# Greasing a Groove Between Tyrosine and Tryptophan

Some protein surfaces offer a binder an obvious handle, such as a deep pocket or a dense patch of charge. This one is subtler. It is a mostly nonpolar, helical surface with two large aromatic side chains, a row of leucines, a few charges around the edge, and a loop whose backbone is open to hydrogen bonding. A binder has to cover the greasy part closely and still satisfy the polar groups beside it.

The target is a translation elongation factor EFG/EF2 domain-containing protein from Verrucomicrobiota. The binder is a minibinder of 82 residues, folded as three helices. Nothing here was measured: the structures are predicted, and each verdict on binding is a calculation, drawn from how a structure prediction model rated the interface.

Target sequence: MKSYLDQWLHDVVGRQPAPMNATGVVEGIRDKPLGPRSDYARIIGDYEPASEFEAHCTAANRPELEADKYLDGAVLGLLDVLLTAEADPLRNVRLTIIEAETHPIHSSQMAFRWAGRDAAAKLLEAIKPKPRNTLPPTPNSPPSAPRG

Starting design: GPKDFIEFLIEIMLLTAEIVARKKLPKEKAKKVIEQLSKAREEVREKLKEKIENATEENMDSIVQEIMKEMKKKVKEILKNN

Predicted structure:
């Protein structure tokens, strides 16, 4: 398949893709419990390097996510963050949503967009080089991901 | 289906053009340009309305390329004039 997003980004944004060498799992969540008017959406995504941005969904409730356009929301949220990264816009990543959790009243396309934003922010944090300001009890070992 | 995919891609095109505007232009001009980009999106959707409504897996690539051509022309004019 041709990458329509990659062609469009090349023609309009004129930017270099960020390198991506890591794999992992990331959670994105929007949980604003405010009485009867709350937002809820949760996604869990596997990420890995790719030659272009790819977004996929293997979650068991994929048909529900598509019917209400929640998956579209999540992908837009991912792009909200990945394409605005200050130094190197990250787009050479394949993200596969393997689980998603909805609420029958409080989920929405916008809630999933927030969840996608959260997932991408956590992804960017997870792939950052380790900061040197951490006390080094094992200076040769990278610590676990930054505090969540 | 093909129609839903095309509509989603149009939204991504708008999102990315907005990012470019915010990076290249002062805040006040960027706000005006973003309004123009939203209007341009609607003009392209209306111009290609019948093709989008009748899109199939077989002709989807041709329709997307035409949409990208129209969107690219409008985005470049808007950014050039600001």
């Amino acid at each position: 398949m041709k990458s329509y997003l990659d062609q469009w980004l090349h023609d309009v944004v004129g930017r270099q893709p960020a390198p991506m060498n890591a794999t992992g799992v990331v959670e994105g969540i929007r949980d604003k419990p405010l009485g009867p008017r709350s937002d809820y959406a949760r996604i869990i995504g596997d990420y890995e390097p790719a030659s272009e941005f790819e977004a996929h969904c293997t979650a068991a409730n994929r048909p529900e996510l598509e019917a209400d356009k929640y998956l579209d929301g999540a992908v837009l949220g991912l792009l909200d963050v990945l394409l605005t990264a200050e130094a190197d816009p990250l787009r050479n990543v394949r993200l596969t949503i393997i689980e998603a959790e909805t609420h029958p009243i409080h989920s929405s396309q916008m809630a999933f967009r927030w969840a996608g934003r959260d997932a991408a922010a956590k992804l960017l944090e997870a792939i950052k080089p380790k900061p040197r300001n951490t006390l080094p009890p094992t200076p040769n070992s990278p610590p676990s991901a930054p505090r969540g | 289906g093909p129609k839903d995919f095309i509509e989603f891609l149009i939204e991504i095109m708008l999102l990315t053009a907005e990012i470019v505007a915010r990076k290249k232009l002062p805040k006040e001009k960027a706000k005006k340009v973003i309004e123009q980009l939203s209007k341009a999106r609607e003009e392209v959707r209306e111009k290609l309305k019948e093709k989008i409504e009748n899109a199939t897996e077989e002709n989807m690539d041709s329709i997307v390329q035409e949409i990208m051509k129209e969107m690219k022309k409008k985005v470049k004019e808007i950014l050039k004039n600001n």

On the target, Tyr4 and Trp8 are the aromatic landmarks, Leu76, Leu79 and Leu83 form the leucine row, and Asp11 and Asp72 supply negative charge. The binder meets them with its first and third helices. In each round, mutations are made to the best design so far, called the working design.

## Trp8 and the loop after Leu83

The first design combines Met13Leu/Thr16Val/Lys23Arg, all on the binder's first helix. Predicted binding is improved, and all three are carried forward. Leu13 still packs on the target's Trp8 and adds a hydrogen bond to it from its own backbone. Val16 gives up Thr16's hydrogen bond to Trp8 but keeps the packing on Trp8 and the target's Leu9. Lys23 was only marginally in contact, whereas Arg23 packs on Thr84 and its side chain hydrogen-bonds to the backbone of Leu83, Thr84 and Ala85. Arginine's several hydrogen-bonding groups probably suit that exposed backbone, though the three changes were not separated.

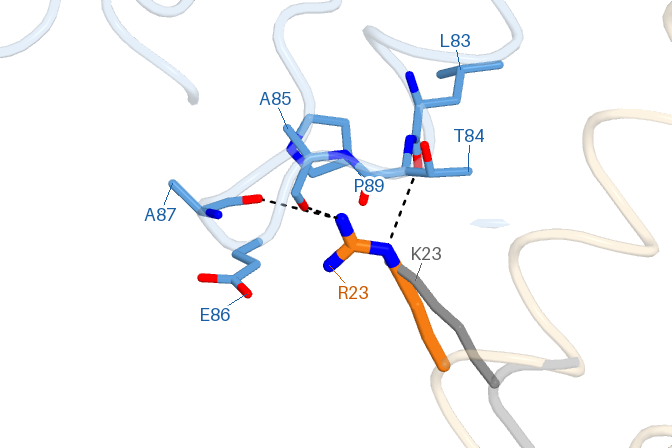
Close-up of Lys23Arg, with the old side chain in gray, the new one in orange, and the target's Leu83, Thr84, Ala85, Glu86, Ala87 and Pro89 in blue. Here and below, any dashes link polar atoms that lie close in one sampled model; the text goes by what most predictions agree on, which may be fewer bonds.

## The Tyr4 end of the first helix

Next comes Phe8Tyr/Leu9Pro/Gln65Asn. This design is far less likely to bind, by the model, and the working design stays as it was. There, Phe8 packs on the target's Met1, Asp72, Val75 and Leu76, Leu9 packs on Met1 and Tyr4, and Gln65 sits at the margin near Tyr4 and Gln7. The variant has no dependable predicted placement, so its contacts can't be compared. Proline is a likely culprit, since it disrupts helices.

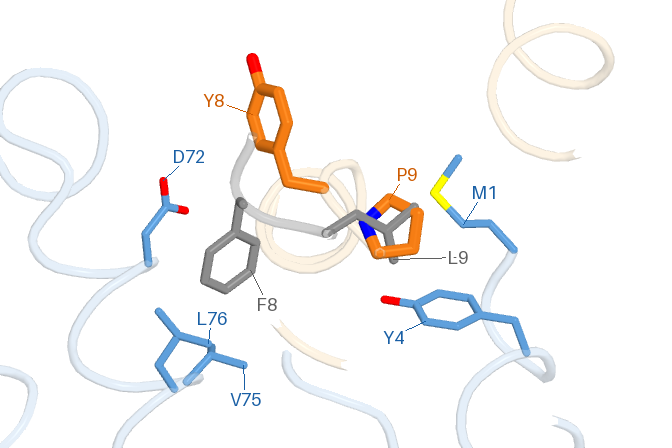
Close-up of Phe8Tyr and Leu9Pro beside the target's Met1, Tyr4, Asp72, Val75 and Leu76.

Leu9Lys tests the same position alone. The calculation strongly disfavors it, and it is dropped. Leu9's packing on the target's Met1 and Tyr4 has no reliable replacement, because the model again gives no trustworthy pose. A charged side chain is probably costly where a nonpolar one was packed.

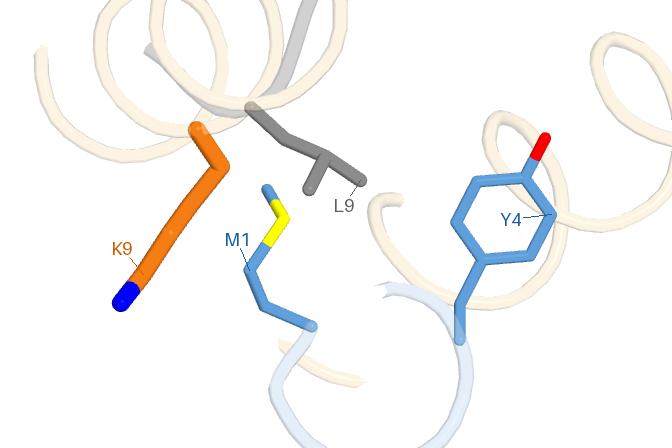
Close-up of Leu9Lys beside the target's Met1 and Tyr4.

## Between the two aromatics

Leu13Asp/Arg23Met/Val64Ile spans the first and third helices. Computed binding drops sharply, and nothing is kept. Asp13 actually hydrogen-bonds to the target's Tyr4 and Trp8, and Ile64 packs on Met1 as well as Tyr4. But Met23 leaves the loop for Val13 and Arg15, the whole pose shifts, Phe5 loses its packing on Met1 and Tyr4, and Asp61 loses its hydrogen bond to Tyr4. A negative charge in a largely nonpolar site may be part of the problem.

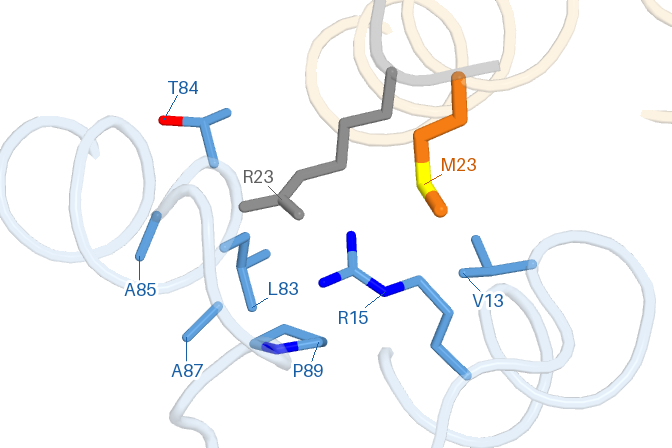
Close-up of Arg23Met beside the target's Val13, Arg15, Leu83, Thr84, Ala85, Ala87 and Pro89.

Phe5Val is a single change near the start of the first helix. Predicted binding is reduced, and Phe5 stays. Phe5 packs on the target's Met1 and Tyr4, while Val5 is left with only a marginal contact to Met1. Farther off, Arg23 loses its hydrogen bond to the backbone of Thr84. The simplest reading is that valine is too small to fill phenylalanine's place.

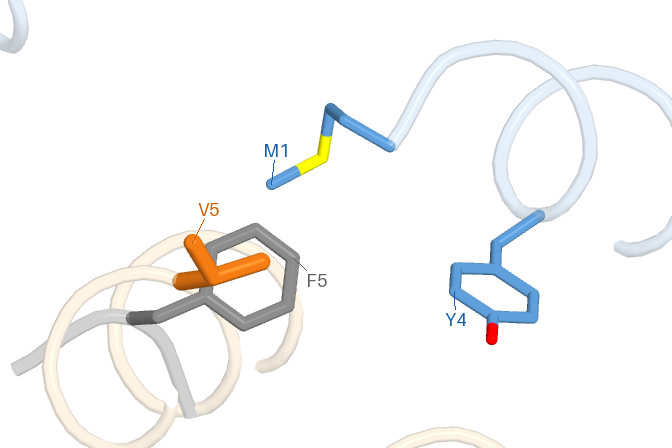
Close-up of Phe5Val beside the target's Met1 and Tyr4.

Arg23Leu/Val64Ile/Met68Lys follows. The modelled interaction gets weaker, and the working design is unchanged. Leu23 has no steady contact with the target, so the loop hydrogen bonds vanish. Ile64 packs on Tyr4 just as Val64 did. Lys68 hydrogen-bonds to the target's Gln7, but Met68's packing on Tyr4, Gln7 and Trp8 is gone. Ile12 picks up the target's Leu5, which seems not to make up for the lost contacts.

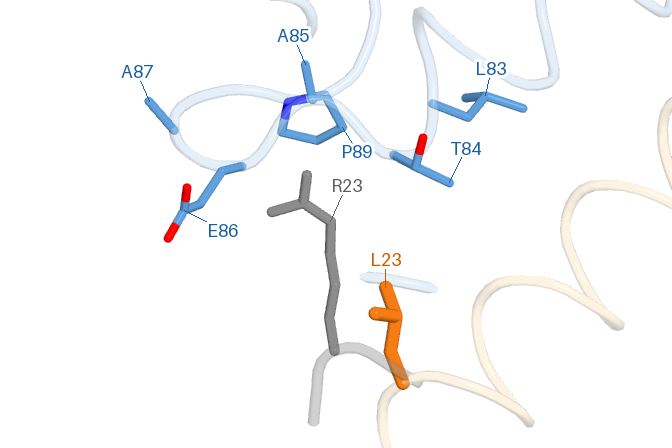
Close-up of Arg23Leu beside the target's Leu83, Thr84, Ala85, Glu86, Ala87 and Pro89.

Phe5Tyr/Leu9His/Leu13Val returns to the first helix. By the model, this design is much less likely to bind, and it is set aside. Tyr5 only skirts the target's Lys2 and Tyr4. His9 keeps Tyr4 but loses Met1, and Val13 keeps its packing on Trp8 without the backbone hydrogen bond. Arg23 also loses its contacts with Thr84, and Met68 its packing on Gln7. More polar side chains at 5 and 9 may fit this greasy end poorly, but the mutations can't be told apart.

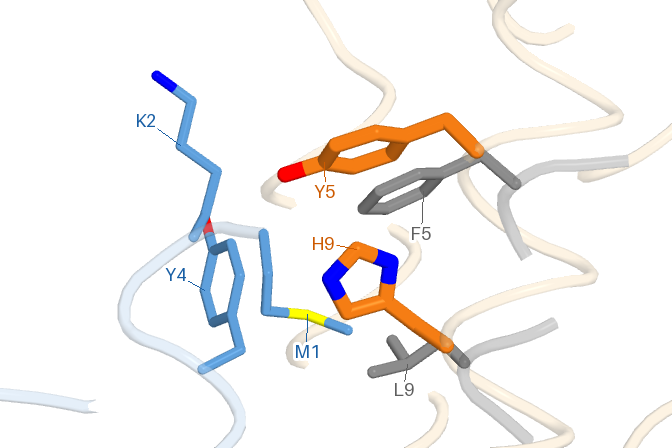
Close-up of Leu9His and Phe5Tyr beside the target's Met1, Lys2 and Tyr4.

Phe8Met/Ile19Ala/Asp61Thr touches three separate contact points. Computed binding goes down by a wide margin, and the mutations are discarded. Met8 loses the target's Val75 but keeps Met1, Asp72 and Leu76. Ala19 keeps Thr84 and loses Leu83. Thr61 still hydrogen-bonds to Tyr4 but no longer packs on it. Val16 gains Leu83, while Val20 loses Val12. Taken together, the contact surface appears thinner, which may explain the fall.

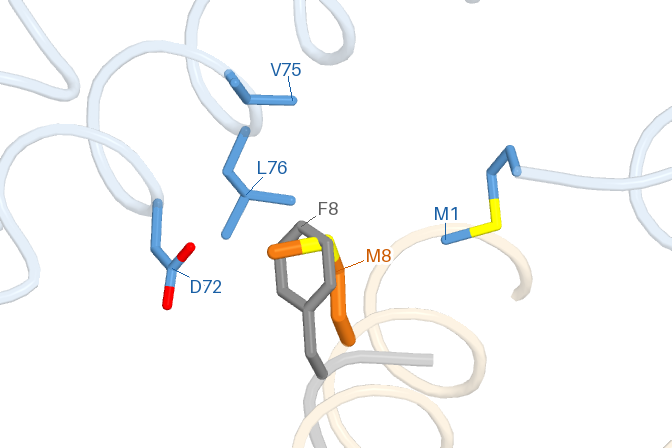
Close-up of Phe8Met beside the target's Met1, Asp72, Val75 and Leu76.

## The leucine row and Asp11

Leu15Tyr/Val16Tyr/Lys72Leu changes two neighbors on the first helix and one residue on the third. It is heavily disfavored by the calculation, and the working design stands. There, Leu15 packs on the target's Leu79, Val16 on Trp8 and Leu9, and Lys72 forms a salt bridge with Asp11. The variant's placement is too uncertain to read contacts from. Two much larger side chains and a missing positive charge could each contribute.

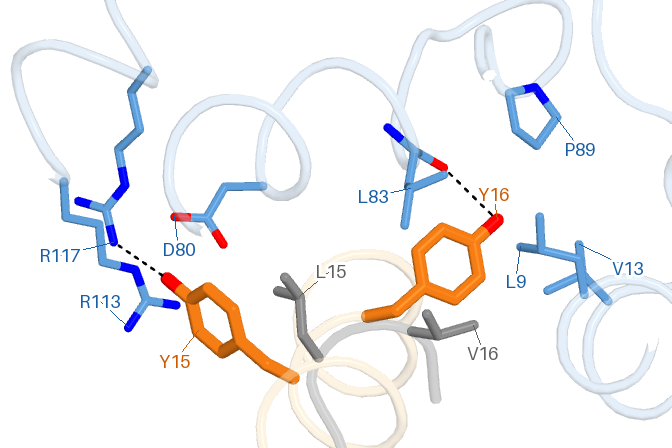
Close-up of Val16Tyr and Leu15Tyr beside the target's Leu9, Val13, Asp80, Leu83, Pro89, Arg113 and Arg117.

Leu13Gly/Arg23Gln revisits two familiar positions. Predicted binding is greatly reduced, and neither change is kept. Gly13 makes only a marginal contact with the target's Trp8, and Gln23 makes no steady contact at all. Glycine has no side chain to pack with, so some loss beside Trp8 is expected, but how much each mutation costs is unknown.

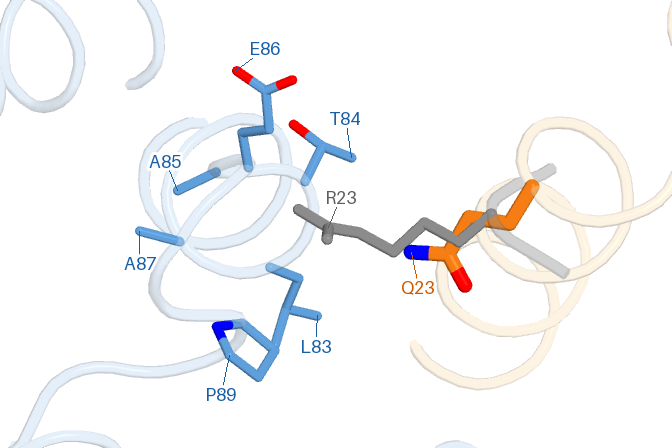
Close-up of Arg23Gln beside the target's Leu83, Thr84, Ala85, Glu86, Ala87 and Pro89.

## The third helix and the outer face

Ser38Lys/Val64Ile pairs a second-helix residue with one facing the target's Tyr4. The modelled interaction gets stronger, and both mutations join the working design. The contacts don't explain why. Position 38 touches nothing on the target before or after, Ile64 packs on Tyr4 as Val64 did, and Arg23 even loses its contacts with Thr84.

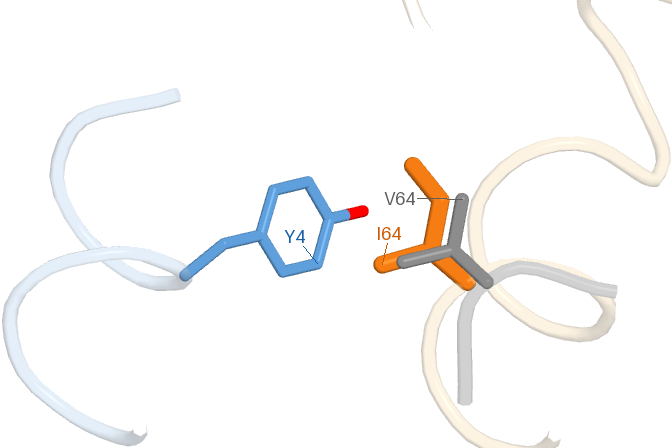
Close-up of Val64Ile beside the target's Tyr4.

Leu15Phe/Ala17Arg/Lys72Arg makes three side chains bigger. Such a design is far less likely to bind, by the model, and it goes no further. Phe15 keeps the target's Leu79 and Asp80 but loses Leu83. Arg17 gains packing on Trp8 and Val12 where Ala17 had no steady contact. Arg72 keeps the salt bridge with Asp11 and packs on Trp8, yet Val75 loses its own packing there. Crowding is a plausible cause, given the added bulk.

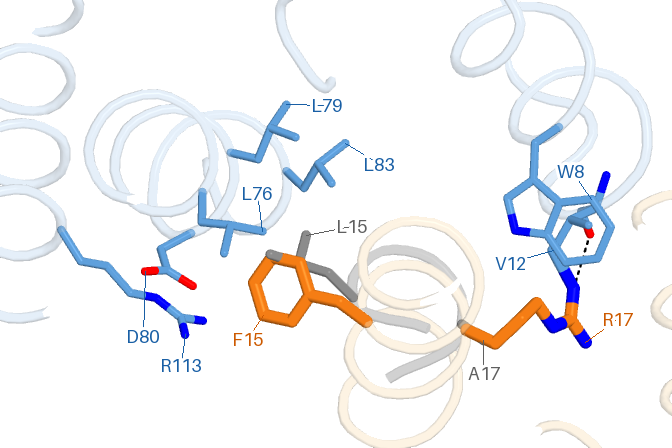
Close-up of Leu15Phe and Ala17Arg beside the target's Trp8, Val12, Leu76, Leu79, Asp80, Leu83 and Arg113.

Leu9Phe/Glu11Tyr/Ile64Ala alters both helices near Tyr4. Computed binding falls steeply, and the working design is retained. In it, Leu9 and Ile64 both pack on the target's Tyr4, and Glu11 lies at the margin near Leu76. With no reliable pose for the variant, the loss can't be assigned, though alanine would offer Tyr4 less to pack against.

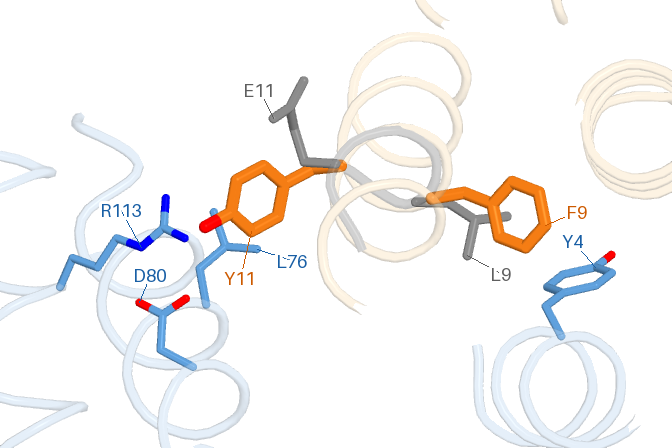
Close-up of Glu11Tyr and Leu9Phe, with the variant laid onto the earlier design's pose, beside the target's Tyr4, Leu76, Asp80 and Arg113.

Glu28Asp sits on the second helix. Predicted binding is essentially unchanged, and the mutation is not carried forward. Neither side chain has a steady contact with the target, and both carry a negative charge, so a neutral result is unsurprising.

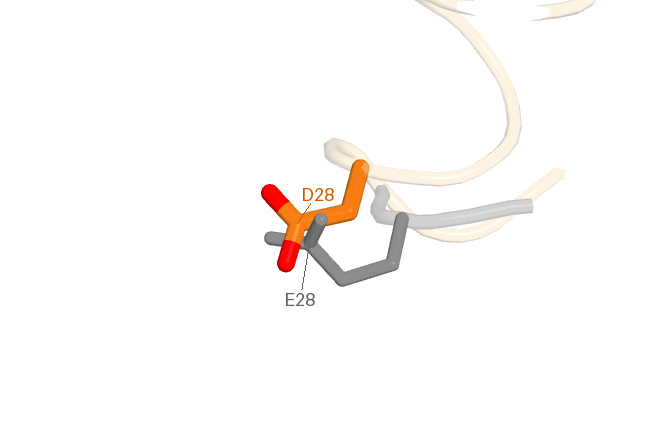
Close-up of Glu28Asp, with no target residue close enough to be drawn.

## The first helix from Tyr4 to Val13

Phe8Lys/Leu9Gln/Leu13Gln makes three nonpolar positions polar. The calculation disfavors it strongly, and the working design remains. Lys8 has only a marginal contact with the target's Asp72, where Phe8 packed on Asp72, Val75 and Leu76. Gln9 still packs on Tyr4, and Gln13 keeps both its packing on Trp8 and its backbone hydrogen bond. Asp4 loses its salt bridge with Lys69. The likeliest reason is the loss of nonpolar surface, most visibly at position 8.

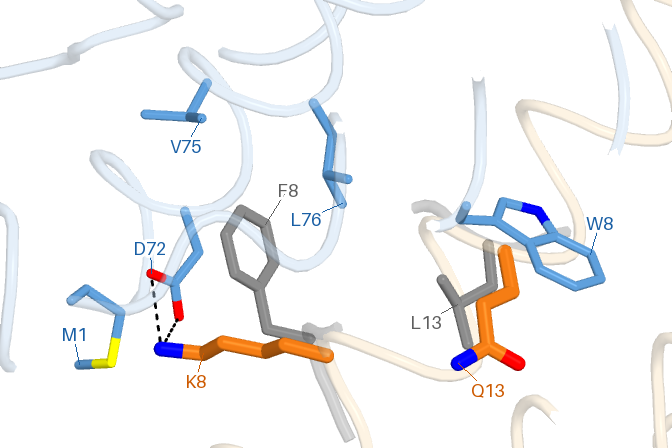
Close-up of Phe8Lys and Leu13Gln beside the target's Met1, Trp8, Asp72, Val75 and Leu76.

Ile12Val/Met68Val trims one side chain on each contacting helix. Predicted binding is much reduced, and both originals stay. Val12 keeps the target's Leu79 and adds Met1, but Val68 keeps only Trp8, losing Tyr4 and Gln7. Phe5 also loses Tyr4, while Val20 gains Val13. Shorter side chains probably leave the area around Tyr4 less well covered.

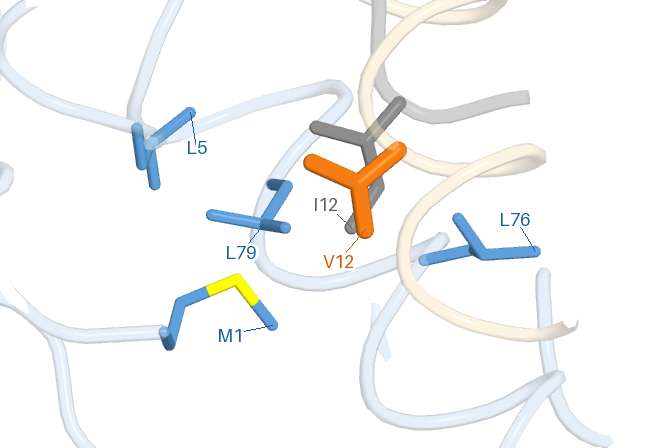
Close-up of Ile12Val beside the target's Met1, Leu5, Leu76 and Leu79.

Val20His is a single change farther along the first helix. Predicted binding is improved, and His20 enters the working design. Val20 was only loosely near the target's Val12 and Val13, whereas His20 packs on Val13. Nearby, Val16 trades the target's Leu9 for Leu83, and Val75 gains Val12. Histidine's larger, flat ring may simply cover more of this edge.

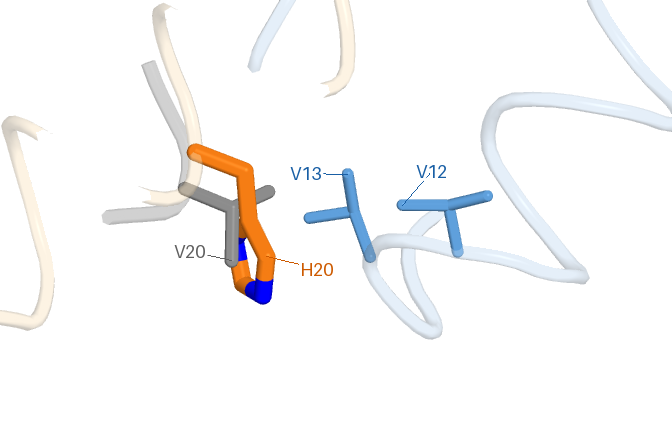
Close-up of Val20His beside the target's Val12 and Val13.

Phe8Gly/Leu9Pro/Leu15Phe changes three residues on the first helix. The model makes this design far less likely to bind, and the working design holds. There, Phe8 packs on the target's Asp72, Val75 and Leu76, and Leu9 on Tyr4. The variant's pose is not dependable enough to compare. Glycine and proline both tend to destabilize helices, which may be reason enough.

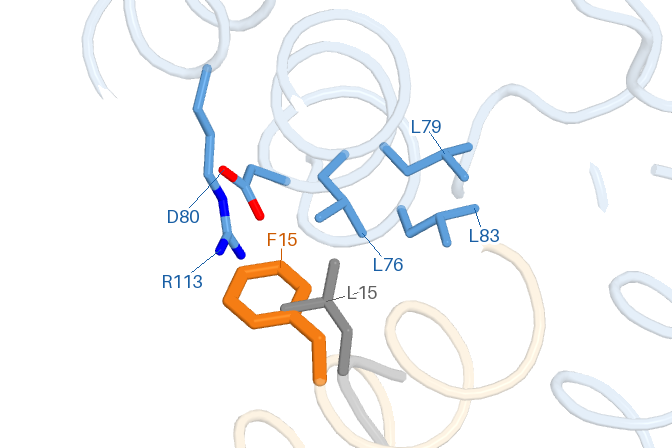
Close-up of Leu15Phe beside the target's Leu76, Leu79, Asp80, Leu83 and Arg113.

Leu15Ile is a subtle swap of one branched side chain for another. Computed binding goes down, and Leu15 stays. Leu15 rests lightly among the target's Leu76, Leu79, Asp80, Leu83 and Arg113, while Ile15 packs on Asp80. Around it, Arg23 regains its hydrogen bond to the Thr84 backbone, but Val16 loses Leu83, Asp61 its packing on Tyr4, and Val75 its contact with Val12. These mixed shifts don't clearly account for the drop.

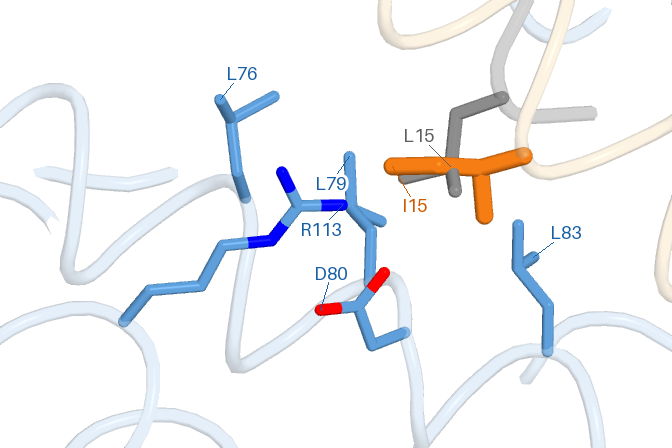
Close-up of Leu15Ile beside the target's Leu76, Leu79, Asp80, Leu83 and Arg113.

## The complete interface

The best design overall is the one that gained His20. It differs from the start by Met13Leu, Thr16Val, Val20His, Lys23Arg, Ser38Lys and Val64Ile, and its predicted binding is far better than the starting design's.

Final design: GPKDFIEFLIEILLLVAEIHARRKLPKEKAKKVIEQLKKAREEVREKLKEKIENATEENMDSIIQEIMKEMKKKVKEILKNN

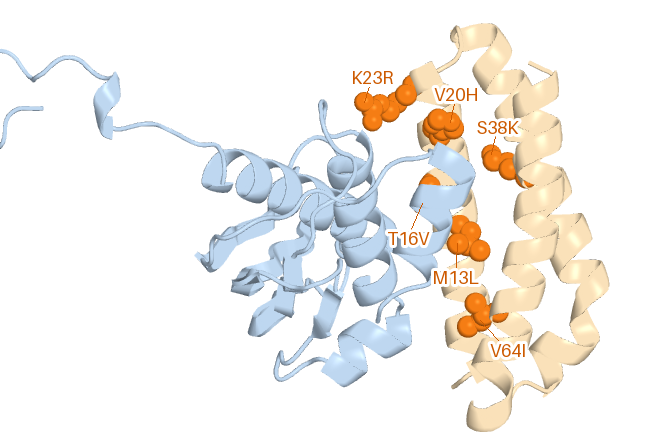
The whole final complex, with the target in pale blue, the binder in pale orange, and the side chains that differ from the start shown as orange spheres.

## What this target wants from a binder

The predictions favor a nonpolar first helix. Phe5 and Leu9 cover the target's Tyr4, and the single mutations Phe5Val and Leu9Lys both hurt. Phe8 belongs against Asp72, Val75 and Leu76, and Leu13 against Trp8. Every later replacement at 8 or 13 came with a large predicted loss, but always alongside other mutations. Leu15 is favored over isoleucine in a direct test. Ile12 and Ile19 also look worth keeping, on less certain evidence.

Farther along, His20 is favored over valine by a clean single change. Arg23 reaches the loop backbone, most recently at Glu86, and designs that replaced it did worse, though never on its account alone.

On the third helix, the predictions favor a branched nonpolar residue at 64, a long, flexible methionine at 68 and a positive charge at 72 to pair with Asp11. Asp61 adds a hydrogen bond to Tyr4. The evidence at these positions comes from combined mutations, so it remains suggestive.

What to avoid is charge at position 9, proline within the first helix, and probably polar or oversized side chains along its contacting face. The second helix, away from the target, looks more forgiving, at least for Glu28Asp.